Student: Here is the target, a DUF6455 domain-containing protein from Rhodobacterales: MIDPDKLKTHAALFDRMGKAVGLDLEEEAISGSLQFEEIAEAVLRCTRCACLKTCSRYLGTLTQEIDRTPDYCRNSDLLAYLKEERGLAAE

And here is the starting nanobody: EVQLVESGGRLVRTGGSLRLSCAASGFTSEIIAFGWFRQAPGKEREVVAAILWDGEMSWHADSVKGRFTISRDNAKNTVYLQMNSLKPEDTAVYYCAAALYSERTGRLNVYWGQGTQVTVSS

Co-folded model of the target and the binder:
Amino acid sequence: MIDPDKLKTHAALFDRMGKAVGLDLEEEAISGSLQFEEIAEAVLRCTRCACLKTCSRYLGTLTQEIDRTPDYCRNSDLLAYLKEERGLAAE
Amino acid sequence: EVQLVESGGRLVRTGGSLRLSCAASGFTSEIIAFGWFRQAPGKEREVVAAILWDGEMSWHADSVKGRFTISRDNAKNTVYLQMNSLKPEDTAVYYCAAALYSERTGRLNVYWGQGTQVTVSS
Repeated sequence: MIDPDKLKTHAALFDRMGKAVGLDLEEEAISGSLQFEEIAEAVLRCTRCACLKTCSRYLGTLTQEIDRTPDYCRNSDLLAYLKEERGLAAE
Repeated sequence: EVQLVESGGRLVRTGGSLRLSCAASGFTSEIIAFGWFRQAPGKEREVVAAILWDGEMSWHADSVKGRFTISRDNAKNTVYLQMNSLKPEDTAVYYCAAALYSERTGRLNVYWGQGTQVTVSS
């Protein structure tokens, strides 16, 4: 069973991690690059991460955009995909 | 069994307003997200708006931003789409969707309503 407060916390962390790697996740959802079910799955994956405190602390220390997520991020593959697709579209 | 029942679609004039409702029932796990989608004749189904649990994170398609607002009533397990300043290009069948996590199967499933027709006349 998923704790509602945990869902809320991890939805915020997912959004923050996206912003950290230079993504606007609202725009990715609007463009169709990030499907409705992918958003739900990403939040679920984040709720199962053992590194909540490490992730939150790391994001709190950032002063500039990062190239990619930390290795422990369970959404690293999704975010890398979105960045790559965005880079192709910019060409 | 999970059921999503849309209501509120009808004919309305350009510039008018309409509120769609989607009531969810029959679920045994927490709804992760709700979404509103639409499909106009000859076009692919597109996301209109979506909302995560408790409304803390929501988003809207650029074409409806500032005019449509998604909201959720947790007590009624109902999601709404408030549509203002309607235009003929908003004419479509509107679908509600819910993403649920099943602890029994360990899977995320997306459930769809049957759709409600919105027609915006000149």

Where do they meet?

Tutor: On a mostly helical surface. The target offers the nonpolar side chains of P4, L7, F36, I39, A40 and L44, along with charged ones such as K8, E26, E37 and E41. Several binder residues, from the CDR loops and the framework, gather around target F36. Numbering runs sequentially along each chain, with no antibody scheme. All structures and effects on binding here are computed, not measured, and may be mistaken.

Student: The first step is E30F, in the binder's CDR1. What happens?

Tutor: The modelled interaction stays about the same. Glutamate touches target P4, and phenylalanine reaches I2 and L7 as well. Elsewhere, binder E103 gains a hydrogen bond to the target backbone, while binder E56 loses its salt bridge with target K8. These changes may cancel, and the start remains the running best.

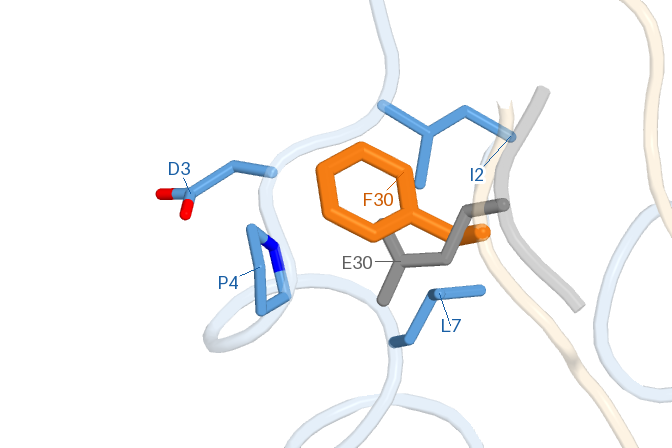
E30F beside target I2, D3, P4 and L7, with the old side chain gray, the new one orange and target residues blue. Only one of the repeated predictions is pictured each time, with dashes for its possible hydrogen bonds; the text follows the consensus of the predictions, so the two can differ.

Student: What about F34W, in the same loop?

Tutor: It is expected to make little difference, so it is not kept. Either ring only grazes target F36, and the larger one adds no real contact.

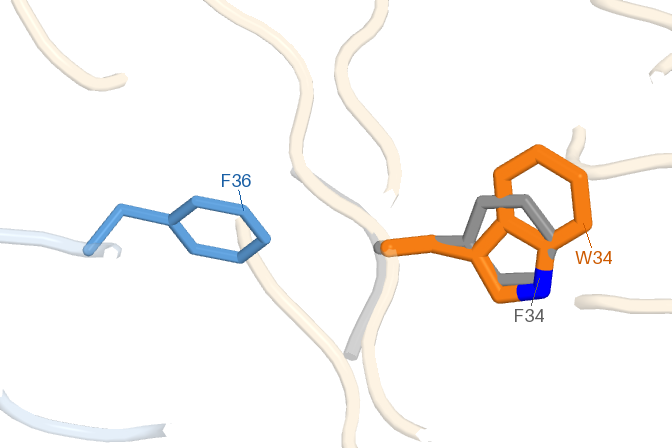
F34W near target F36.

Student: And F34M?

Tutor: This mutation is expected to help, and it gives a new running best. Methionine also just brushes target F36, so direct contact does not explain the gain. A flexible side chain may let the loops settle differently: binder L52 now meets target V43 and binder E103 hydrogen-bonds to the backbone of target I2, though binder E30 and W53 leave target P4.

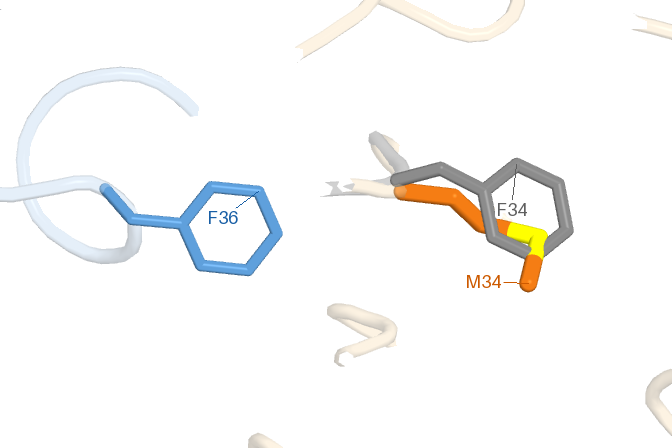
F34M near target F36.

Student: With M34 in place, what does its neighbour A33E do?

Tutor: The predicted binding hardly moves. Alanine rests against target F36, and the longer glutamate extends to I39 too. The position seems to have room for it without rewarding it, so A33 stays.

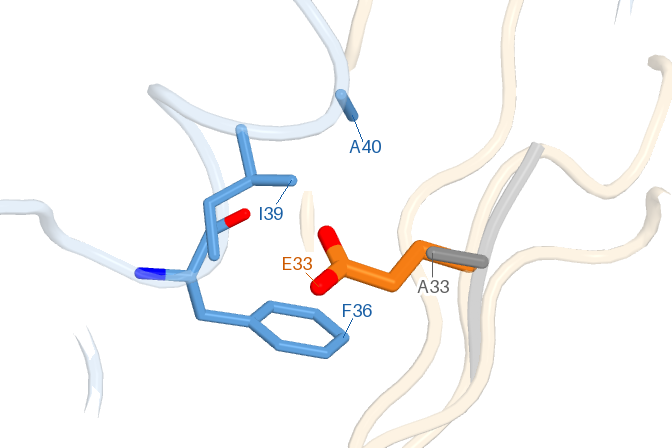
A33E with target F36, I39 and A40.

Student: How does D54Y, in CDR2, fare?

Tutor: The modelled interaction gets stronger. Aspartate contacts only target K8, whereas tyrosine lies against P4, L7 and K8. A broad ring probably suits this patch of proline, leucine and lysine's hydrocarbon stem. The gain comes even though binder E56 loses its salt bridge with target K8 and binder M57 parts from target D15. Y54 is carried forward.

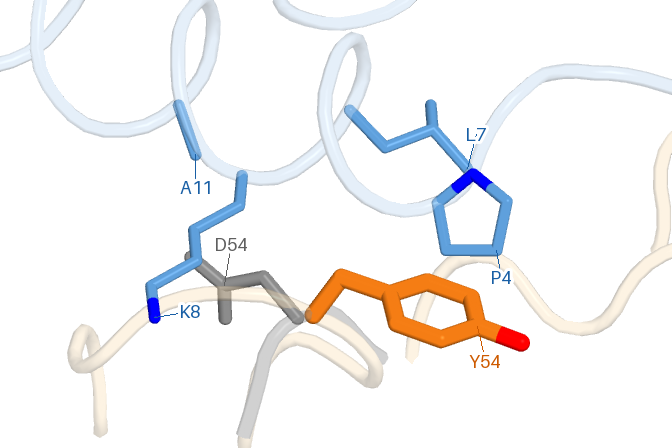
D54Y with target P4, L7, K8 and A11.

Student: What is the effect of L108K, in CDR3?

Tutor: It is expected to hurt badly. Leucine sits against target E37, A40, E41 and L44. Lysine keeps all but E37, yet forms no salt bridge with either glutamate. The likely cost is placing a charge against nonpolar A40 and L44, however inviting the nearby acids look. The running best keeps leucine.

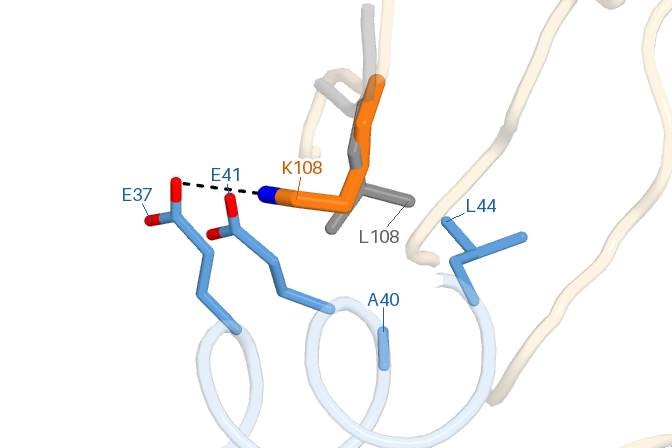
L108K with target E37, A40, E41 and L44.

Student: And A98V, earlier in that loop?

Tutor: No real change is predicted, and it is set aside. Alanine and valine both make only marginal contact with target F36, so the extra carbons seem to have little to act on.

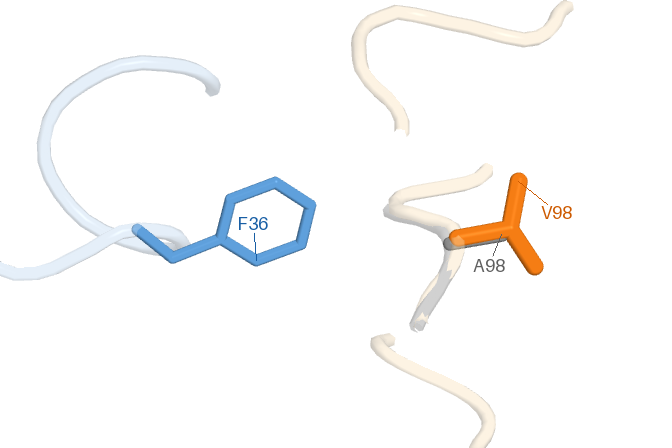
A98V near target F36.

Student: The next step combines E30I, I32L and A33E in CDR1 with S58M in CDR2. What comes of it?

Tutor: Together they strengthen the modelled interaction, and all four enter the running best. Their own contacts change little. Binder L32 meets target L7, A40 and L44 as isoleucine does, binder E33 stays on target F36, and positions 30 and 58 remain at the fringe.

Elsewhere, binder L52 picks up target I39 and binder M57 regains target D15, while CDR3 gives up some contact with target F36 and E37. A subtle change in fit may be responsible, but no single mutation can take the credit.

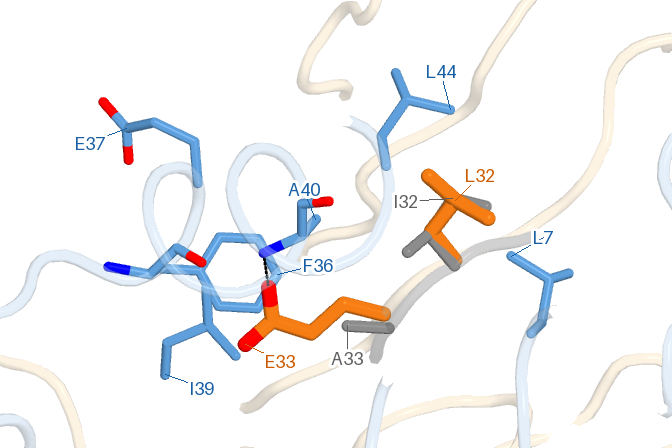
I32L and A33E with target L7, F36, E37, I39, A40 and L44.

Student: What about E33Y, A98Q and L108A together?

Tutor: The modelled interaction gets weaker, so none is kept. Binder Y33 spreads from target F36 onto E37 and A40, but Q98 has no lasting contact. Alanine at 108 loses leucine's hold on target A40 and scarcely reaches E41. That could leave a gap, although the effects of the three mutations cannot be separated.

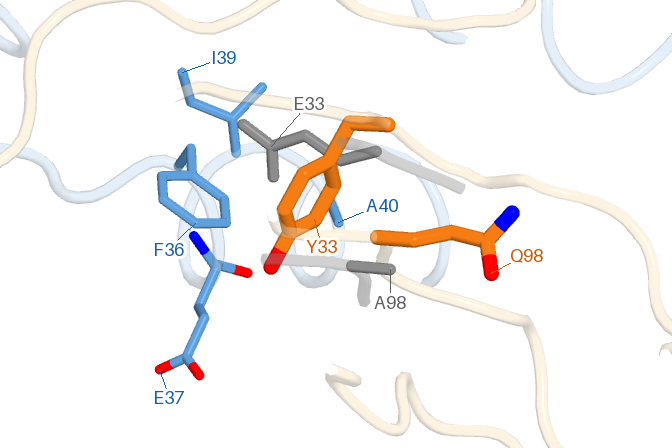
E33Y and A98Q with target F36, E37, I39 and A40.

Student: Back in CDR2, what does Y54T do?

Tutor: Predicted binding becomes much weaker. Threonine still touches target L7 and K8 but falls short of P4, and binder W59 loses target I30. Both aspartate and threonine miss P4 and fare worse than tyrosine, which suggests that the ring's reach and surface matter. Y54 stays.

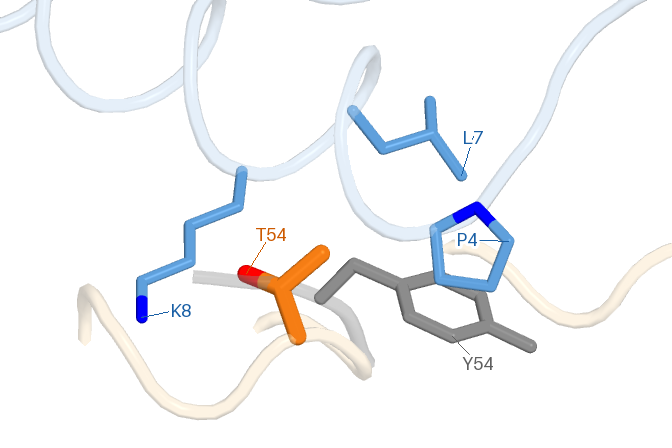
Y54T with target P4, L7 and K8.

Student: R107E reverses a charge in CDR3. How does that turn out?

Tutor: It leaves the modelled interaction essentially unchanged. Neither side chain holds a steady contact with the target in this comparison, which may be why the charge matters so little. The running best retains arginine.

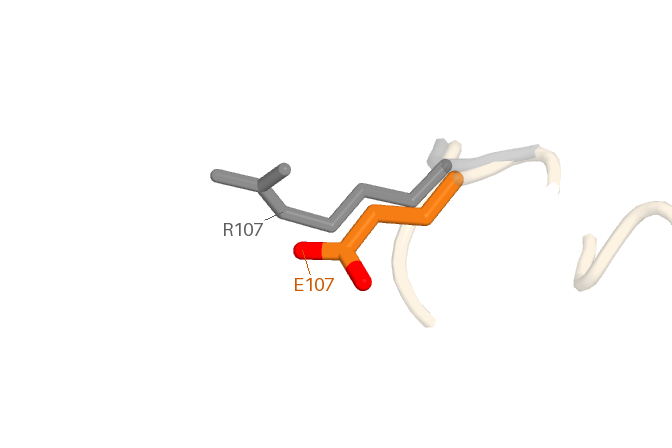
R107E, with no target residue close enough to be drawn.

Student: What happens with M34E and G35A in CDR1, plus A98K and Y101F in CDR3?

Tutor: The set is expected to hurt a great deal, and it is dropped. Binder F101 keeps tyrosine's contacts with target I2 and L44. Binder A35 makes fuller contact with target F36 than glycine does, while E34 and K98 only skim it. Meanwhile, binder A50, L52 and Y54 lose target F36, I39 and L7, respectively.

The new charges or the added methyl group may disturb how the loops sit around F36, but this step isolates none of them.

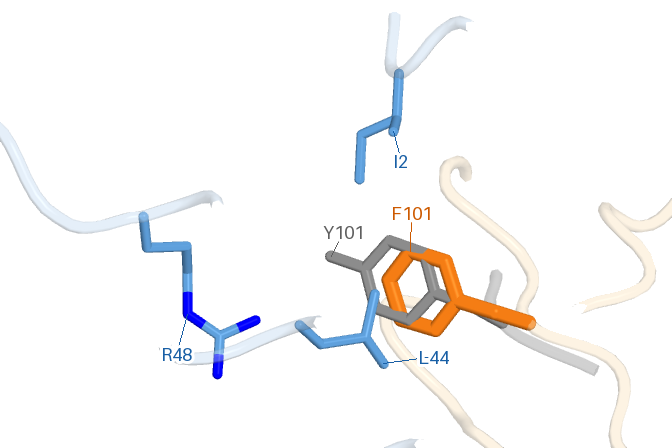
Y101F with target I2, L44 and R48.

Student: Suppose L32I and E33A restore the starting residues, alongside E103D in CDR3?

Tutor: The prediction comes out about level, so the running best stands. Binder I32 and A33 touch the same target residues as L32 and E33. The shorter D103 loses glutamate's hydrogen bonds to the backbone of target M1 and I2. Those bonds appear dispensable, unless the other mutations compensate.

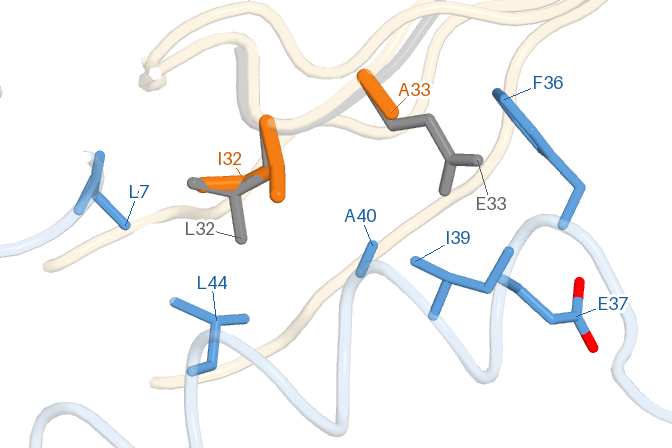
L32I and E33A with target L7, F36, E37, I39, A40 and L44.

Student: And E103W alone?

Tutor: That weakens the modelled interaction, and E103 stays. Tryptophan still lies against target M1 but makes neither backbone hydrogen bond. Since the aspartate variant loses those bonds without an evident penalty, the bulky ring may itself fit poorly at the end of the target chain.

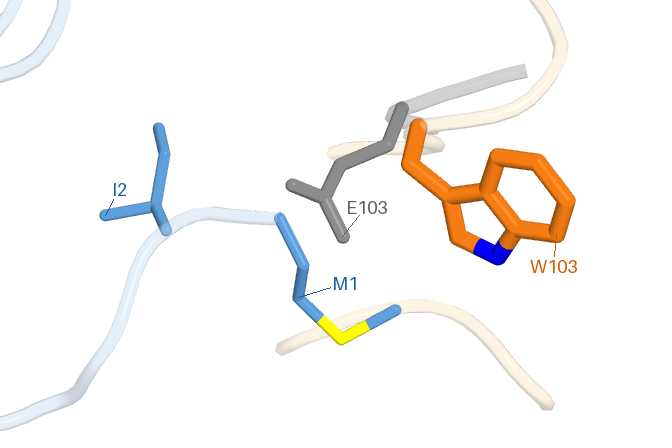
E103W with target M1 and I2.

Student: What does L32W do in CDR1?

Tutor: A large loss in binding is predicted. Leucine fits among target L7, A40 and L44. Tryptophan keeps L7 and L44 but trades A40 for V43 and T47, and binder Y54, M57 and W59 each lose a contact. It is probably too big for a space that accepts leucine or isoleucine, and may shift CDR2 as a result. L32 is retained.

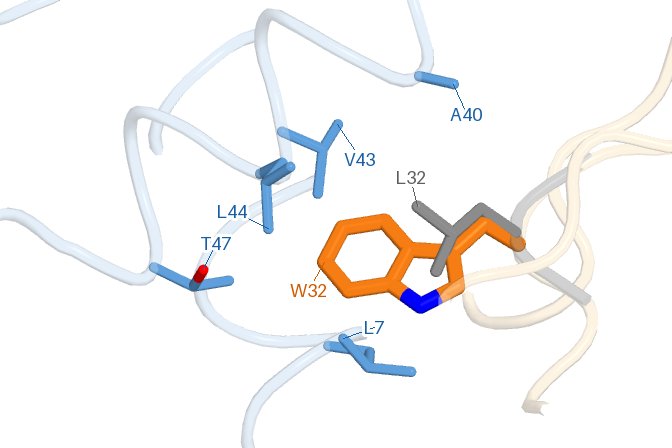
L32W with target L7, A40, V43, L44 and T47.

Student: How about A97W, at the base of CDR3?

Tutor: The modelled interaction gets far weaker, so alanine stays. Both side chains contact target F36, but with tryptophan present, binder V110 no longer does. Crowding around that target ring is a plausible cause.

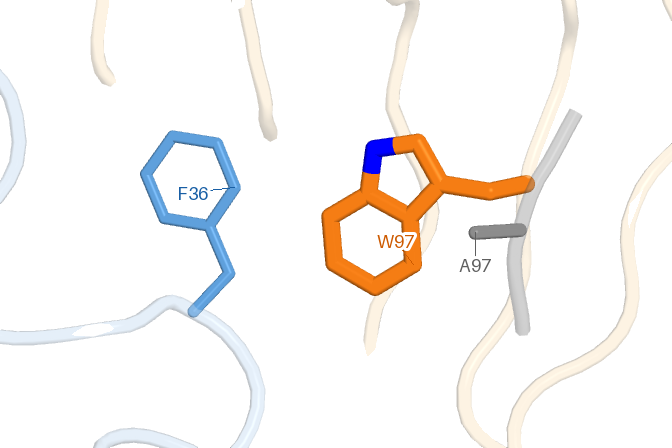
A97W with target F36.

Student: What follows from I30T in CDR1 with A98V and L108V in CDR3?

Tutor: This combination is expected to help, and it becomes the running best. Binder V108 keeps leucine's contacts with target A40 and E41 and adds a backbone hydrogen bond to E41. T30 and V98, like the residues they replace, touch the target only lightly. Binder E33, L52 and A99 gain contact with target I39, V43 and F36, respectively, while binder E103 loosens its hold on target M1 and I2.

A closer fit along this helix may explain the gain. A98V alone makes little difference in the earlier design, but the share of each mutation here is unknown.

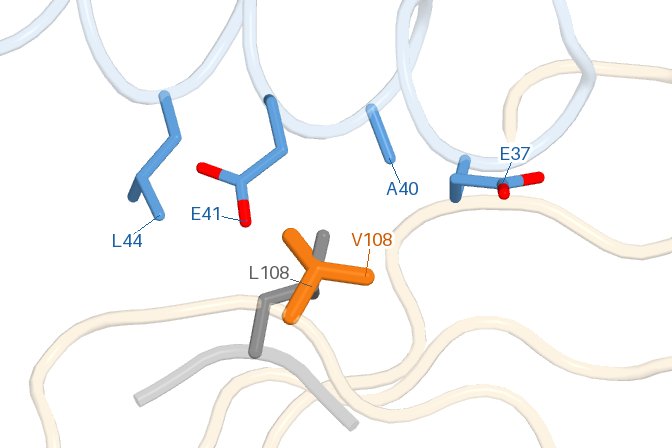
L108V with target E37, A40, E41 and L44.

Student: Which design ranks best overall?

Tutor: The one carrying E30T, I32L, A33E, F34M, D54Y, S58M, A98V and L108V relative to the start. Its modelled interaction is far stronger than the starting design's, and its interface is predicted with confidence. Its sequence is: EVQLVESGGRLVRTGGSLRLSCAASGFTSTILEMGWFRQAPGKEREVVAAILWYGEMMWHADSVKGRFTISRDNAKNTVYLQMNSLKPEDTAVYYCAVALYSERTGRVNVYWGQGTQVTVSS

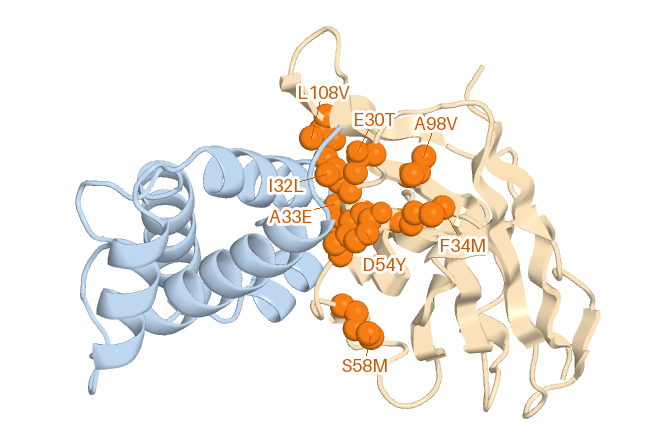
The whole final complex, with the target pale blue, the binder pale orange and side chains that differ from the start as orange spheres.

Student: So what does this target want from a binder?

Tutor: The predictions favor a close, largely nonpolar fit around target F36, supplied by binder E33, F37, A50, A97, A99 and V110, with L52 and W59 covering nearby target I39. At binder position 54, they favor a broad ring, tyrosine, across target P4, L7 and K8. Position 32 suits leucine or isoleucine, and 108 suits a branched nonpolar residue, valine or leucine, against target A40 and E41. Methionine is preferred to an aromatic at 34, apparently for indirect reasons.

Polar contacts complete the model, including salt bridges from binder K65 and R107 to target E27 and E41, though no step establishes their value.

The predictions argue against tryptophan at binder positions 32, 97 and, less sharply, 103, against lysine at 108, and against a short polar residue at 54. They favor added bulk over the target's P4 patch, and compact side chains where the fit already appears tight.